Target: DUF4890 domain-containing protein, from Bacteroidota: MKKIMILVLVFGTTFGFSQQREQRNEARKAMLQERQNLTAEQKAELSTKKLALQLDLTEAQQKSVYQVQLEMAKTREINMKDRKANADKTDFYHKANTRLDHQMAHQEKMKAILSEKQYALWKENMGKRKRGKAKGIRNNN

Starting design, HC then LC, each chain numbered sequentially: VH: QVQLVQSGAEVKKPGSSVKVSCKASGGSALFYYGRISWVRQAPGQGLEWMGGIIPILDSVNYAQKFQGRVTITADESTSTAYMELSSLRSEDTAVYYCARGPIEGGLDVWGQGTTVTVSS VL: DIQMTQSPSSVSTSVGDRVTITCRASQDISSNLAWYQQKPGKAPKLLIYDADSLESGVPSRFSGSGSGTDFTLTISTLQPEDFATYYCQQYYYDPWTFGGGTKVDIK

In silico complex, binder last:
């Protein structure tokens, strides 16, 4: 009985640790699936609210940012379909060039909407790094 | 290399209307996603904001002084904004500028101005 | 509508002088204030936005300060090309409004 209890505690702690890791992995997978189920409109709404909080957007800016974010979300859906339909590994240049062109266009749109102070902060946040705060972007604590 | 190019000078009679165009070149994003404003300046006078449009929203605001007489529109396909002022009076003799900037920010690009003269 | 009161309406001054122009808003406009320079027969040129931020390509002798209702444009060492009319403008409330202007003339 004491040997069985000790064995159960050892296996219980090992099994419990493995079960906690599996539960974290399932929770992460479920969260990713829920985000993939969002409509382009819902993705645009959420990203716009996040930007509004980060940049202190006015009502007019929020409406305009929403349109930009909606365009981006719809473009991402098209690009994902094209990648799945065209599993062409030799087309890396065109895929990369198109992605960079969209990024450049997105920056110009945001520059037209945002004040210069807001735009500078937006670009800094996209770099995922602040001076002396690298953990804020890559913090896996 | 961003420019706003306005239509040419006009001479109008009292009671008529004028429509001034403002074409953006060197970047469609500056036209469509920002704010295009109309600002006038009578001879020897200061600057007067008339109204503005945010083209992506088709959202217009007018100064109360011009409410009912001014119409501001935008054509995305040509990157052109328009300002129409109706029921013209001699006091409407001015240079009319279009200008653009961020939705909330300074007007960082200006057109060359359009002289409108109202005389009988 | 927000009234923007500029002072002085004009100033006679010399190259090398320090010039200070004030702008007072009738209500709190936060820092949503721009300064423009206009020369005769030319469109206005943006100098300062957000009360204190220098527009790209504008010389560092221009500076802005203030928030709320009281704002200042300073030209630290006036140059020959700085003789012009200067306007403040608020963009916090609709409609946007300009100050009456300050003419900076050669003495």
């Amino acid at each position: 009985m004491k040997k069985i209890m000790i064995l159960v505690l050892v296996f219980g702690t090992t099994f419990g640790f493995s079960q906690q890791r599996e539960q974290r992995n399932e929770a992460r997978k479920a969260m990713l699936q829920e985000r993939q189920n969002l409509t382009a409109e819902q993705k645009a709404e959420l990203s716009t609210k996040k930007l509004a909080l980060q940049l202190d957007l006015t009502e007019a800016q929020q409406k305009s940012v929403y349109q930009v974010q909606l365009e981006m979300a719809k473009t991402r859906e098209i690009n994902m379909k094209d990648r799945k339909a065209n599993a062409d590994k030799t087309d890396f240049y065109h895929k990369a060039n198109t992605r960079l062109d969209h990024q450049m266009a997105h920056q110009e749109k945001m520059k037209a909407i945002l004040s210069e102070k807001q735009y500078a902060l937006w670009k800094e946040n996209m770099g995922k790094r602040k001076r002396g705060k690298a953990k804020g972007i890559r913090n896996n604590n | 290399q961003v420019q706003l190019v306005q239509s040419g000078a006009e001479v109008k009679k009292p009671g008529s209307s004028v429509k001034v165009s403002c074409k953006a070149s060197g970047g469609s994003a500056l036209f469509y996603y920002g704010r295009i404003s109309w600002v006038r300046q009578a001879p020897g006078q200061g600057l007067e904001w008339m109204g503005g449009i945010i083209p992506i929203l088709d959202s217009v605001n007018y100064a109360q002084k011009f409410q009912g007489r001014v119409t501001i529109t935008a054509d995305e396909s040509t990157s052109t904004a328009y300002m129409e002022l109706s029921s013209l009076r001699s006091e409407d003799t001015a240079v009319y500028y279009c200008a653009r900037g961020p939705i909330e920010g300074g007007l960082d690009v200006w057109g060359q101005g359009t002289t409108v003269t109202v005389s009988s | 509508d927000i009234q923007m009161t500029q002072s002085p309406s004009s100033v006679s001054t010399s190259v090398g002088d320090r010039v200070t122009i004030t702008c007072r808003a009738s209500q709190d406009i936060s820092s949503n204030l721009a300064w423009y320079q206009q020369k005769p027969g030319k469109a206005p040129k943006l100098l300062i936005y957000d009360a204190d931020s220098l527009e790209s390509g504008v010389p560092s002798r221009f500076s802005g300060s203030g928030s709320g209702t009281d704002f200042t444009l300073t030209i630290s060492t006036l140059q020959p090309e700085d003789f012009a009319t200067y306007y403040c403008q608020q963009y916090y409330y609709d409609p946007w409004t300009f100050g009456g202007g300050t003419k900076v003339d050669i003495k």

Every structure and every binding effect on this page was computed from models, not measured, so each should be read as a prediction.

### Design 1: HC G34R and HC L57N

The first design carried two HC replacements, G34R in CDR-H1 and L57N in CDR-H2. The starting design, which was the current lead here, had no reliably modelled placement on the target, so what G34 and L57 touched was unknown. For this binder, the G34R and L57N pair was predicted to hinder binding, and the lead stayed as it was. The new R34 and N57 could not be placed reliably either. Arginine adds bulk and charge where glycine has no side chain, and asparagine swaps a greasy side chain for a polar one, but no contacts were available to show which change mattered.

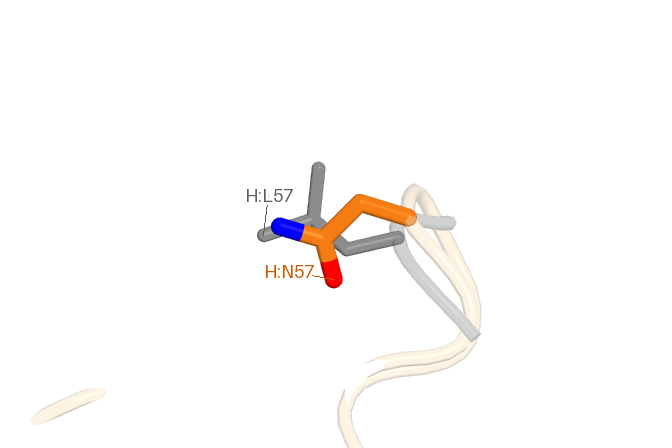
Close-up of HC L57N, with the old binder laid onto the new pose, the old side chain gray, the new one orange and the target blue; no target residue is close enough to be drawn. The close-ups each come from a single predicted structure, whose polar contacts are dashed; the text counts only contacts that most of the models share.

### Design 2: HC A29S and HC E104Y

This design paired A29S in CDR-H1 with E104Y in CDR-H3. The contacts of A29 and E104 in the lead were still unknown. The interaction made by the variant was predicted to lose strength against the current lead, which was kept. Neither S29 nor Y104 gained a dependable position. E104Y removes a negative charge and adds a large aromatic ring, while A29S is a small change in size, yet the model gave no contacts to explain the result or divide it between the two.

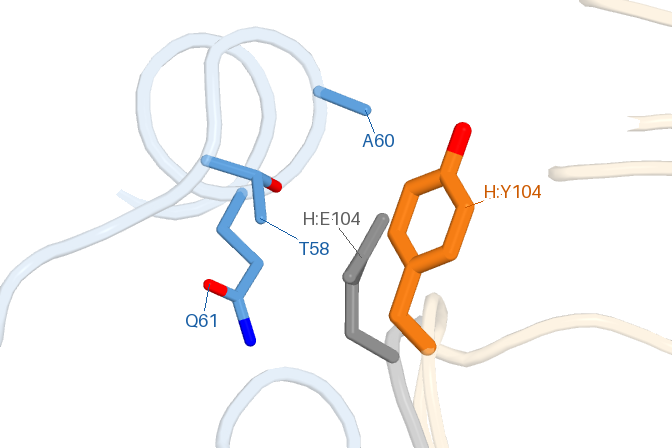
Close-up of HC E104Y, with target residues T58, A60 and Q61 drawn.

### Design 3: HC I56L and LC S53D

Here I56L in CDR-H2 was combined with S53D in CDR-L2. As before, nothing reliable could be said about what I56 or S53 touched. The variant binds the target better, probably, and both replacements were carried forward into the lead. HC L56 now packed against the target's S64 and Q67, both helical, and LC D53 came just within reach of the target's K117. Leucine and isoleucine are equally greasy but differently branched, and aspartate brings a negative charge near a positive lysine. Either could have contributed; the pair doesn't separate them.

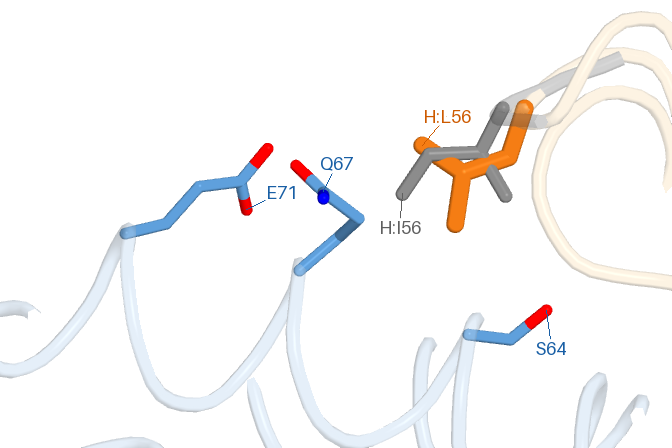
Close-up of HC I56L, with target residues S64, Q67 and E71 drawn.

### Design 4: HC L57Y

A single replacement, L57Y, went into CDR-H2. In the lead, L57 packed on the target's K63, presumably against the carbon-rich part of that lysine. The complex formed by the target and the binder bearing L57Y was likely much looser than with the current lead, so leucine was retained. Y57 had no trustworthy contacts in the model. The larger, aromatic tyrosine may simply not fit the space that leucine filled. As the only change, it can be held responsible for the predicted loss.

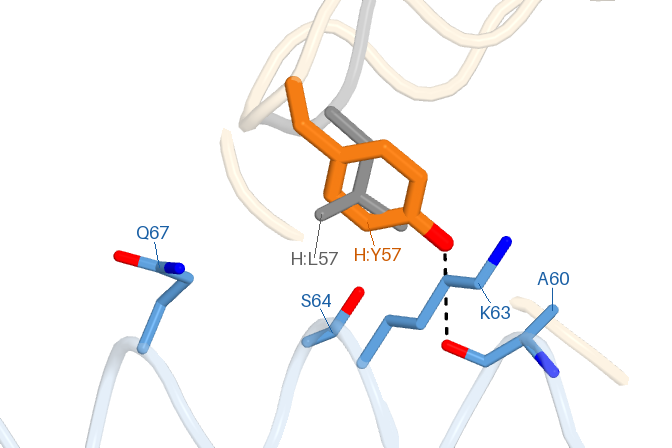
Close-up of HC L57Y, with target residues A60, K63, S64 and Q67 drawn.

### Design 5: HC P102R and HC E104D

Two CDR-H3 positions changed together, P102R and E104D. In the lead, P102 packed on L114 and S115, in a loop of the target, and E104 packed on T58 and Q61. For this binder, P102R with E104D was predicted to hinder binding, and neither replacement was kept. The model no longer placed R102 or D104 dependably. P102R exchanges a compact, uncharged residue for a long, positively charged one, whereas E104D keeps the charge and only shortens the side chain. The first is the more drastic change, but this design alone can't assign the loss.

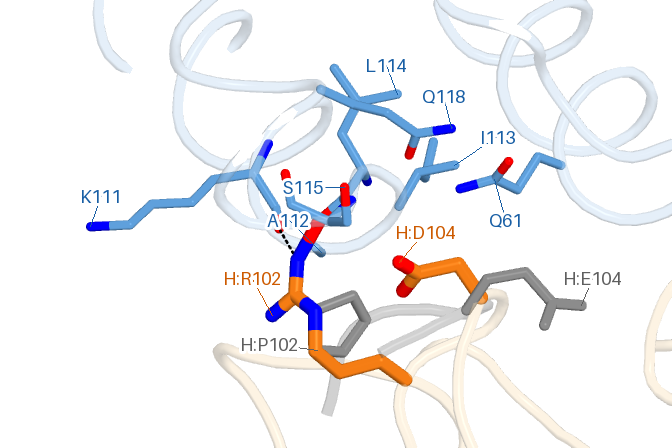
Close-up of HC P102R and HC E104D, with target residues Q61, K111, A112, I113, L114, S115 and Q118 drawn.

### Design 6: HC L30A

L30A cut back a CDR-H1 side chain that had been packing on the target's A112. The interaction made by the L30A variant was predicted to gain strength over the current lead, and A30 was carried forward. The new alanine only grazed A112, so the design improved while losing contact at this position. The contacts don't explain that. One possibility is that leucine was too bulky there and the smaller residue let its neighbors settle better.

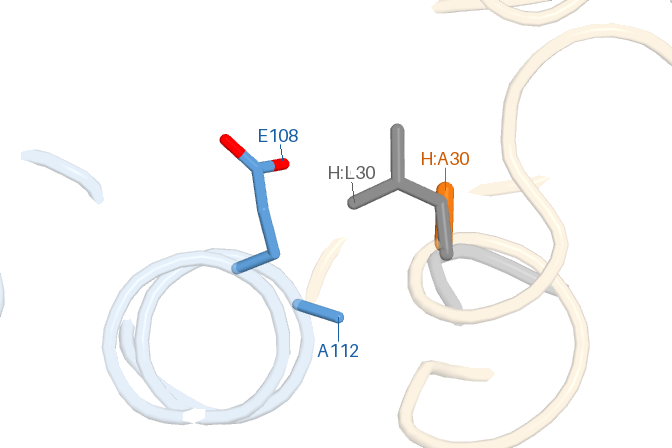
Close-up of HC L30A, with target residues E108 and A112 drawn.

### Design 7: HC G34A and HC R100Y

This design joined G34A in CDR-H1 to R100Y in CDR-H3. In the lead, G34 and R100 each made only slight contact with the target's A112. The variant binds the target much worse, probably, and the lead was unchanged. A34 and Y100 had no dependable contacts. G34A adds just a methyl group, while R100Y removes a positive charge and puts in an aromatic ring. Either may have disturbed the region around A112, and the pair leaves the cause open.

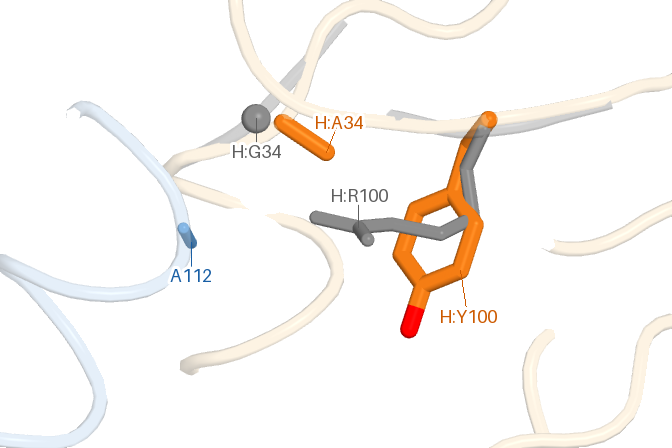
Close-up of HC R100Y and HC G34A, with the variant laid onto the earlier design's pose and target residue A112 drawn.

### Design 8: HC L56Y and LC D53Y

Tyrosine was placed at two positions, L56Y in HC CDR-H2 and D53Y in LC CDR-L2. L56 had packed on S64 and Q67, and D53 had lightly touched K117. The complex formed by the target and the binder bearing both replacements was likely much looser than with the current lead, which therefore kept L56 and D53.

Y56 actually reached further, packing on S64, Q67, V68 and E71, with hydrogen bonds to E71 and to the backbone of Q67 and V68. LC Y53 packed on K117. Elsewhere, HC Y33 lost its hydrogen bond to E71 and its packing on I113, and the backbone hydrogen bond of HC I103 moved from I113 to A112. The new contacts perhaps came at the expense of those made by Y33.

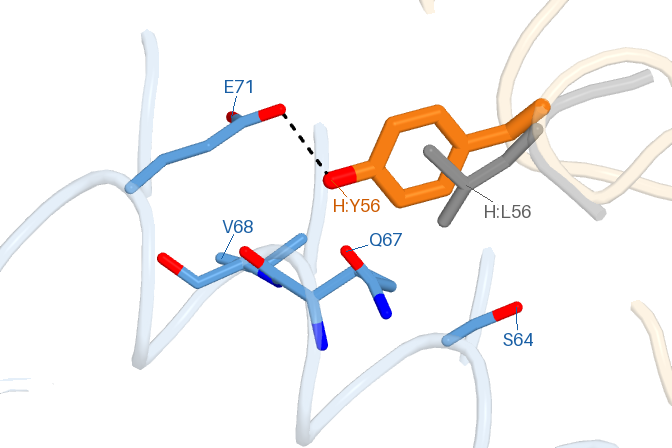
Close-up of HC L56Y, with target residues S64, Q67, V68 and E71 drawn.

### Design 9: HC L56I and HC I103V

L56I in CDR-H2 was tried with I103V in CDR-H3. L56 packed on S64 and Q67. I103 packed on A60, Q61 and I113, and its backbone hydrogen-bonded to the backbone of I113. For this binder, the pair was predicted to be binding-neutral, and the lead was left alone. I56 kept Q67 but lost S64, while V103 preserved all the contacts of I103. All of these side chains are aliphatic and similar in size, which probably accounts for the small effect.

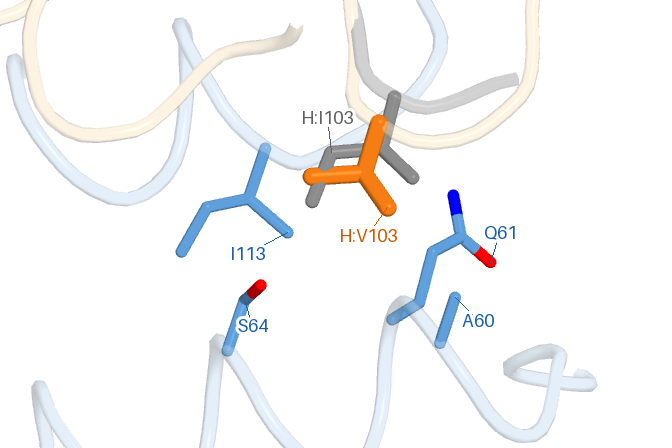
Close-up of HC I103V, with target residues A60, Q61, S64 and I113 drawn.

### Design 10: HC Y33W and LC D53Y

Y33W in HC CDR-H1 was combined with D53Y in LC CDR-L2. In the lead, Y33 packed on V68, K109 and I113 and hydrogen-bonded to E71; D53 sat at the edge of K117. The interaction made by this variant was predicted to lose much of its strength against the current lead, and neither replacement was adopted.

W33 packed on Q67, V68, K109 and I113 but made no hydrogen bond to E71. Y53 still only skimmed K117, now without a negative charge to offer it. HC L57, P102 and I103 lost packing on S64, S115 and A60 respectively, although LC D50 gained a hydrogen bond to the backbone of K117. The larger tryptophan may have shifted its surroundings, but D53Y could also have contributed.

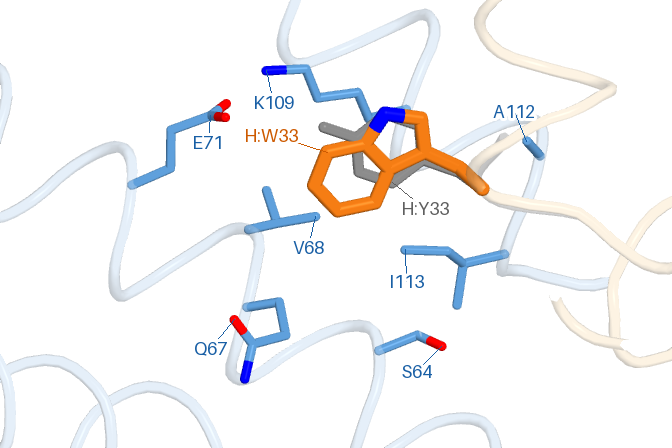
Close-up of HC Y33W, with target residues S64, Q67, V68, E71, K109, A112 and I113 drawn.

### Design 11: HC A29V

A29V was a lone replacement in CDR-H1, where A29 packed on the target's E108. The variant binds the target about equally, probably, so A29 stayed in the lead. V29 kept E108 and added packing on K109. Both target residues are charged, so a slightly larger greasy side chain may have little to gain from them.

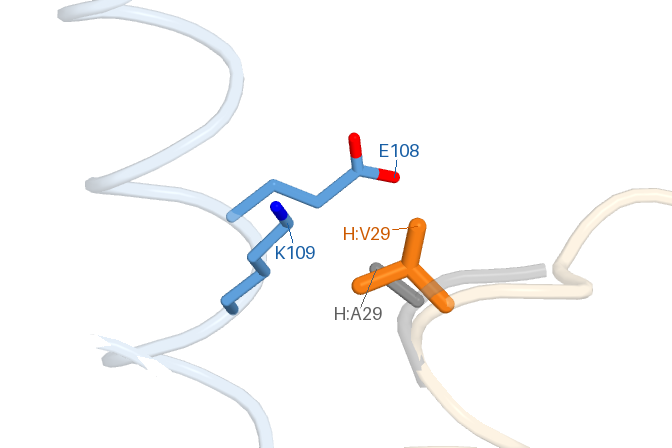
Close-up of HC A29V, with target residues E108 and K109 drawn.

### Design 12: HC G34E

G34E tested CDR-H1 position 34 by itself. G34 made only marginal contact with A112. The complex formed by the target and the binder bearing G34E was likely much looser than with the current lead, and glycine was kept. E34 had no reliable placement. Glutamate brings both size and negative charge to a spot that had no side chain, and one or both were probably not tolerated.

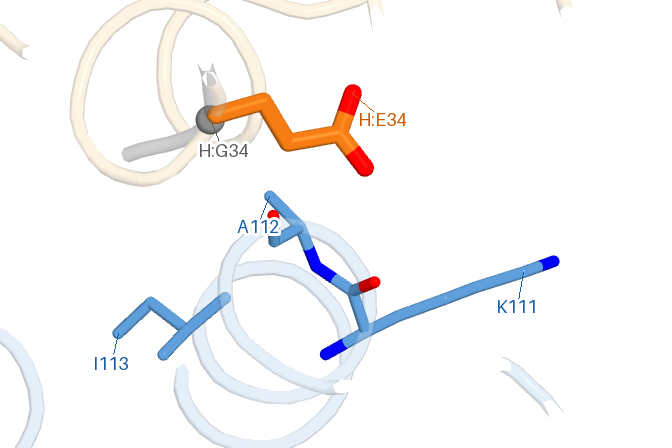
Close-up of HC G34E, with the variant laid onto the earlier design's pose and target residues K111, A112 and I113 drawn.

### Design 13: HC Y33E and HC L57I

Y33E in CDR-H1 was paired with L57I in CDR-H2. Y33 packed on V68, K109 and I113 and hydrogen-bonded to E71, while L57 packed on K63 and S64. For this binder, the two replacements together were predicted to hinder binding strongly, and both were dropped. Neither new residue could be placed with any certainty. Y33E gives up an aromatic ring and would bring a negative charge towards the negative E71, which probably hurt. L57I is milder, but its share is unknown.

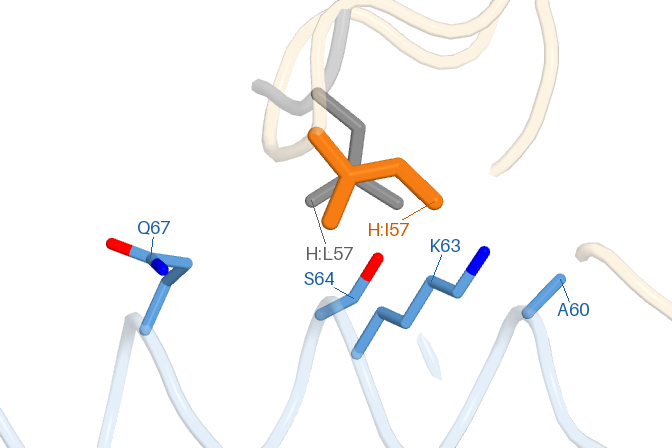
Close-up of HC L57I, with the variant laid onto the earlier design's pose and target residues A60, K63, S64 and Q67 drawn.

### Design 14: HC Y33F and HC L56Q

Y33F and L56Q changed CDR-H1 and CDR-H2 together. Y33 had its packing on V68, K109 and I113 plus the hydrogen bond to E71, and L56 packed on S64 and Q67. The interaction made by this variant was predicted to lose strength against the current lead, which did not change.

F33 kept all the packing but, lacking a hydroxyl, lost the bond to E71. Q56 hydrogen-bonded to both the side chain and backbone of S64 but no longer packed on Q67. The backbone of I103 gained a hydrogen bond with that of A112. The missing bond to E71 is a likely part of the loss, though not an isolated one.

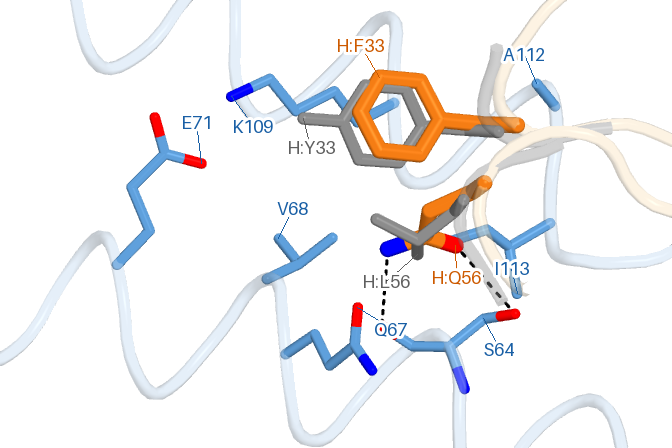
Close-up of HC Y33F and HC L56Q, with target residues S64, Q67, V68, E71, K109, A112 and I113 drawn.

### Design 15: HC A29S and HC G34M

Both replacements, A29S and G34M, fell in CDR-H1. A29 packed on E108, and G34 just reached A112. The variant binds the target much worse, probably, and the lead kept A29 and G34. No firm contacts were modelled for S29 or M34. Methionine is far larger than glycine, so crowding at position 34 is a plausible reason, with any effect of A29S unresolved.

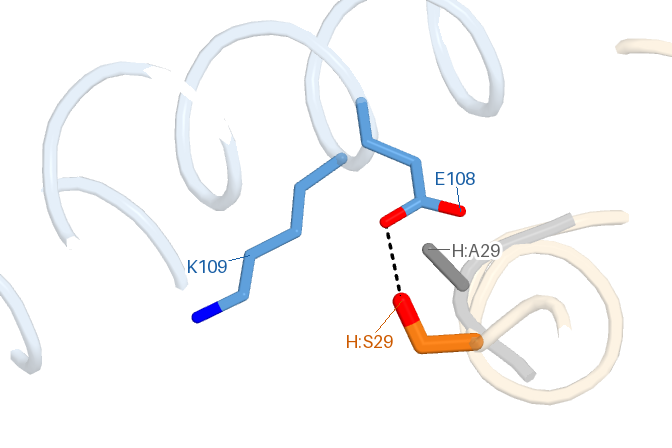
Close-up of HC A29S, with target residues E108 and K109 drawn.

### Design 16: HC Y33F and HC G34R

Adjacent CDR-H1 residues changed here, Y33F and G34R. Y33 supplied packing on V68, K109 and I113 and the hydrogen bond to E71; G34 brushed A112. The complex formed by the target and the binder bearing both was likely much looser than with the current lead, and neither was taken up. F33 and R34 had no dependable contacts. Arginine's bulk at position 34 may have weighed more than the lost hydroxyl, but the pair can't prove it.

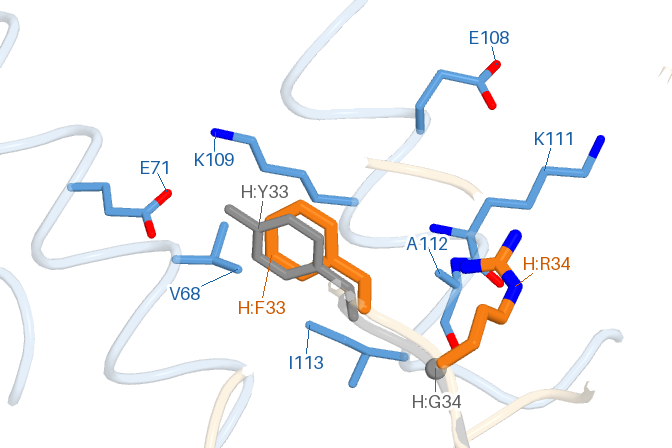
Close-up of HC Y33F and HC G34R, with the variant laid onto the earlier design's pose and target residues V68, E71, E108, K109, K111, A112 and I113 drawn.

### Design 17: HC I103V and HC E104D

Two neighbors in CDR-H3 were replaced, I103V and E104D. I103 packed on A60, Q61 and I113 and shared a backbone hydrogen bond with I113, while E104 packed on T58 and Q61. For this binder, the pair was predicted to help binding, and both joined the lead.

V103 kept every contact of I103. D104 gave up Q61 but packed on T58 and hydrogen-bonded to it. Elsewhere, HC R100 gained a hydrogen bond to the backbone of A112, LC S56 gained one to E116, and LC Y49 exchanged its bond to E116 for one to the backbone of K117. The added polar contacts probably helped, though they can't be credited to one replacement.

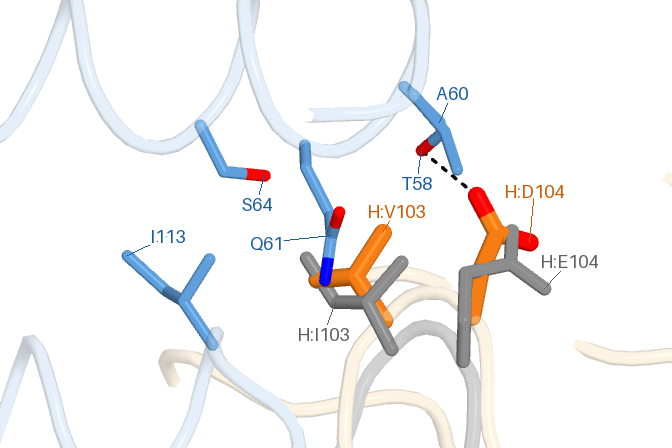
Close-up of HC I103V and HC E104D, with target residues T58, A60, Q61, S64 and I113 drawn.

### The overall best

The best design was the last lead, with HC L30A, I56L, I103V and E104D and LC S53D. It was predicted to bind far better than the starting design, and its interface was modelled with confidence.

Best design, HC then LC: VH: QVQLVQSGAEVKKPGSSVKVSCKASGGSAAFYYGRISWVRQAPGQGLEWMGGIIPLLDSVNYAQKFQGRVTITADESTSTAYMELSSLRSEDTAVYYCARGPVDGGLDVWGQGTTVTVSS VL: DIQMTQSPSSVSTSVGDRVTITCRASQDISSNLAWYQQKPGKAPKLLIYDADDLESGVPSRFSGSGSGTDFTLTISTLQPEDFATYYCQQYYYDPWTFGGGTKVDIK

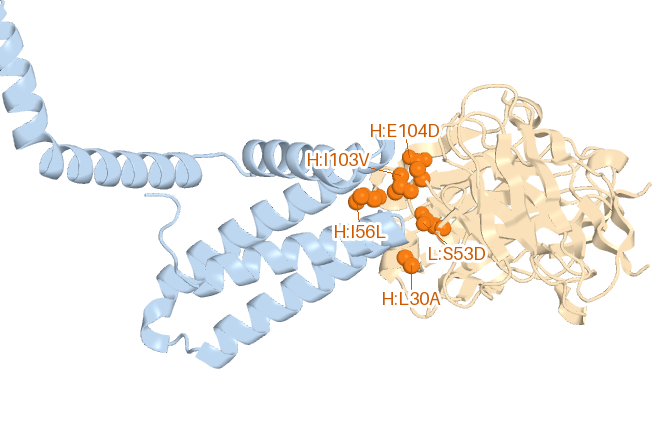
The whole final complex, with the target pale blue, the binder pale orange and the side chains that differ from the start shown as orange spheres.

### What this target wants from a binder

The predictions favor an HC that lays greasy and aromatic side chains along the target's helical residues, with polar contacts around them. At HC 33 they favor tyrosine, which packs on V68, K109 and I113 and hydrogen-bonds to E71. Tryptophan, phenylalanine and glutamate all fared worse, though always alongside another replacement.

HC 57 favors leucine against K63 and S64: tyrosine alone was much worse, and asparagine and isoleucine did poorly in pairs. HC 56 favors a medium aliphatic side chain over S64 and Q67. Leucine and isoleucine looked similar, while tyrosine and glutamine came with losses despite new hydrogen bonds.

HC 34 is best left as glycine. Glutamate alone was much worse, and every pair containing alanine, methionine or arginine there also lost. Alanine beat leucine at HC 30, and at HC 29 alanine and valine were about equal.

In CDR-H3, valine or isoleucine suits position 103, beside A60, Q61 and I113. Aspartate at 104 can hydrogen-bond to T58, and its place in a better pair casts some suspicion on P102R in the earlier, worse one. Proline at 102, against L114 and S115, and arginine at 100, bonded to the backbone of A112, both look worth keeping.

On LC, aspartate at 53 forms a salt bridge with K117 in the best design, and both designs with tyrosine there were much worse, though never with that change alone. Y49 and S56 add hydrogen bonds around E116 and K117. LC E55 sits close to E116, a pairing of like charges that was never tested and might be worth relieving. The main things to avoid are bulk at HC 34, a negative charge facing E71, and trading established packing for extra hydrogen bonds.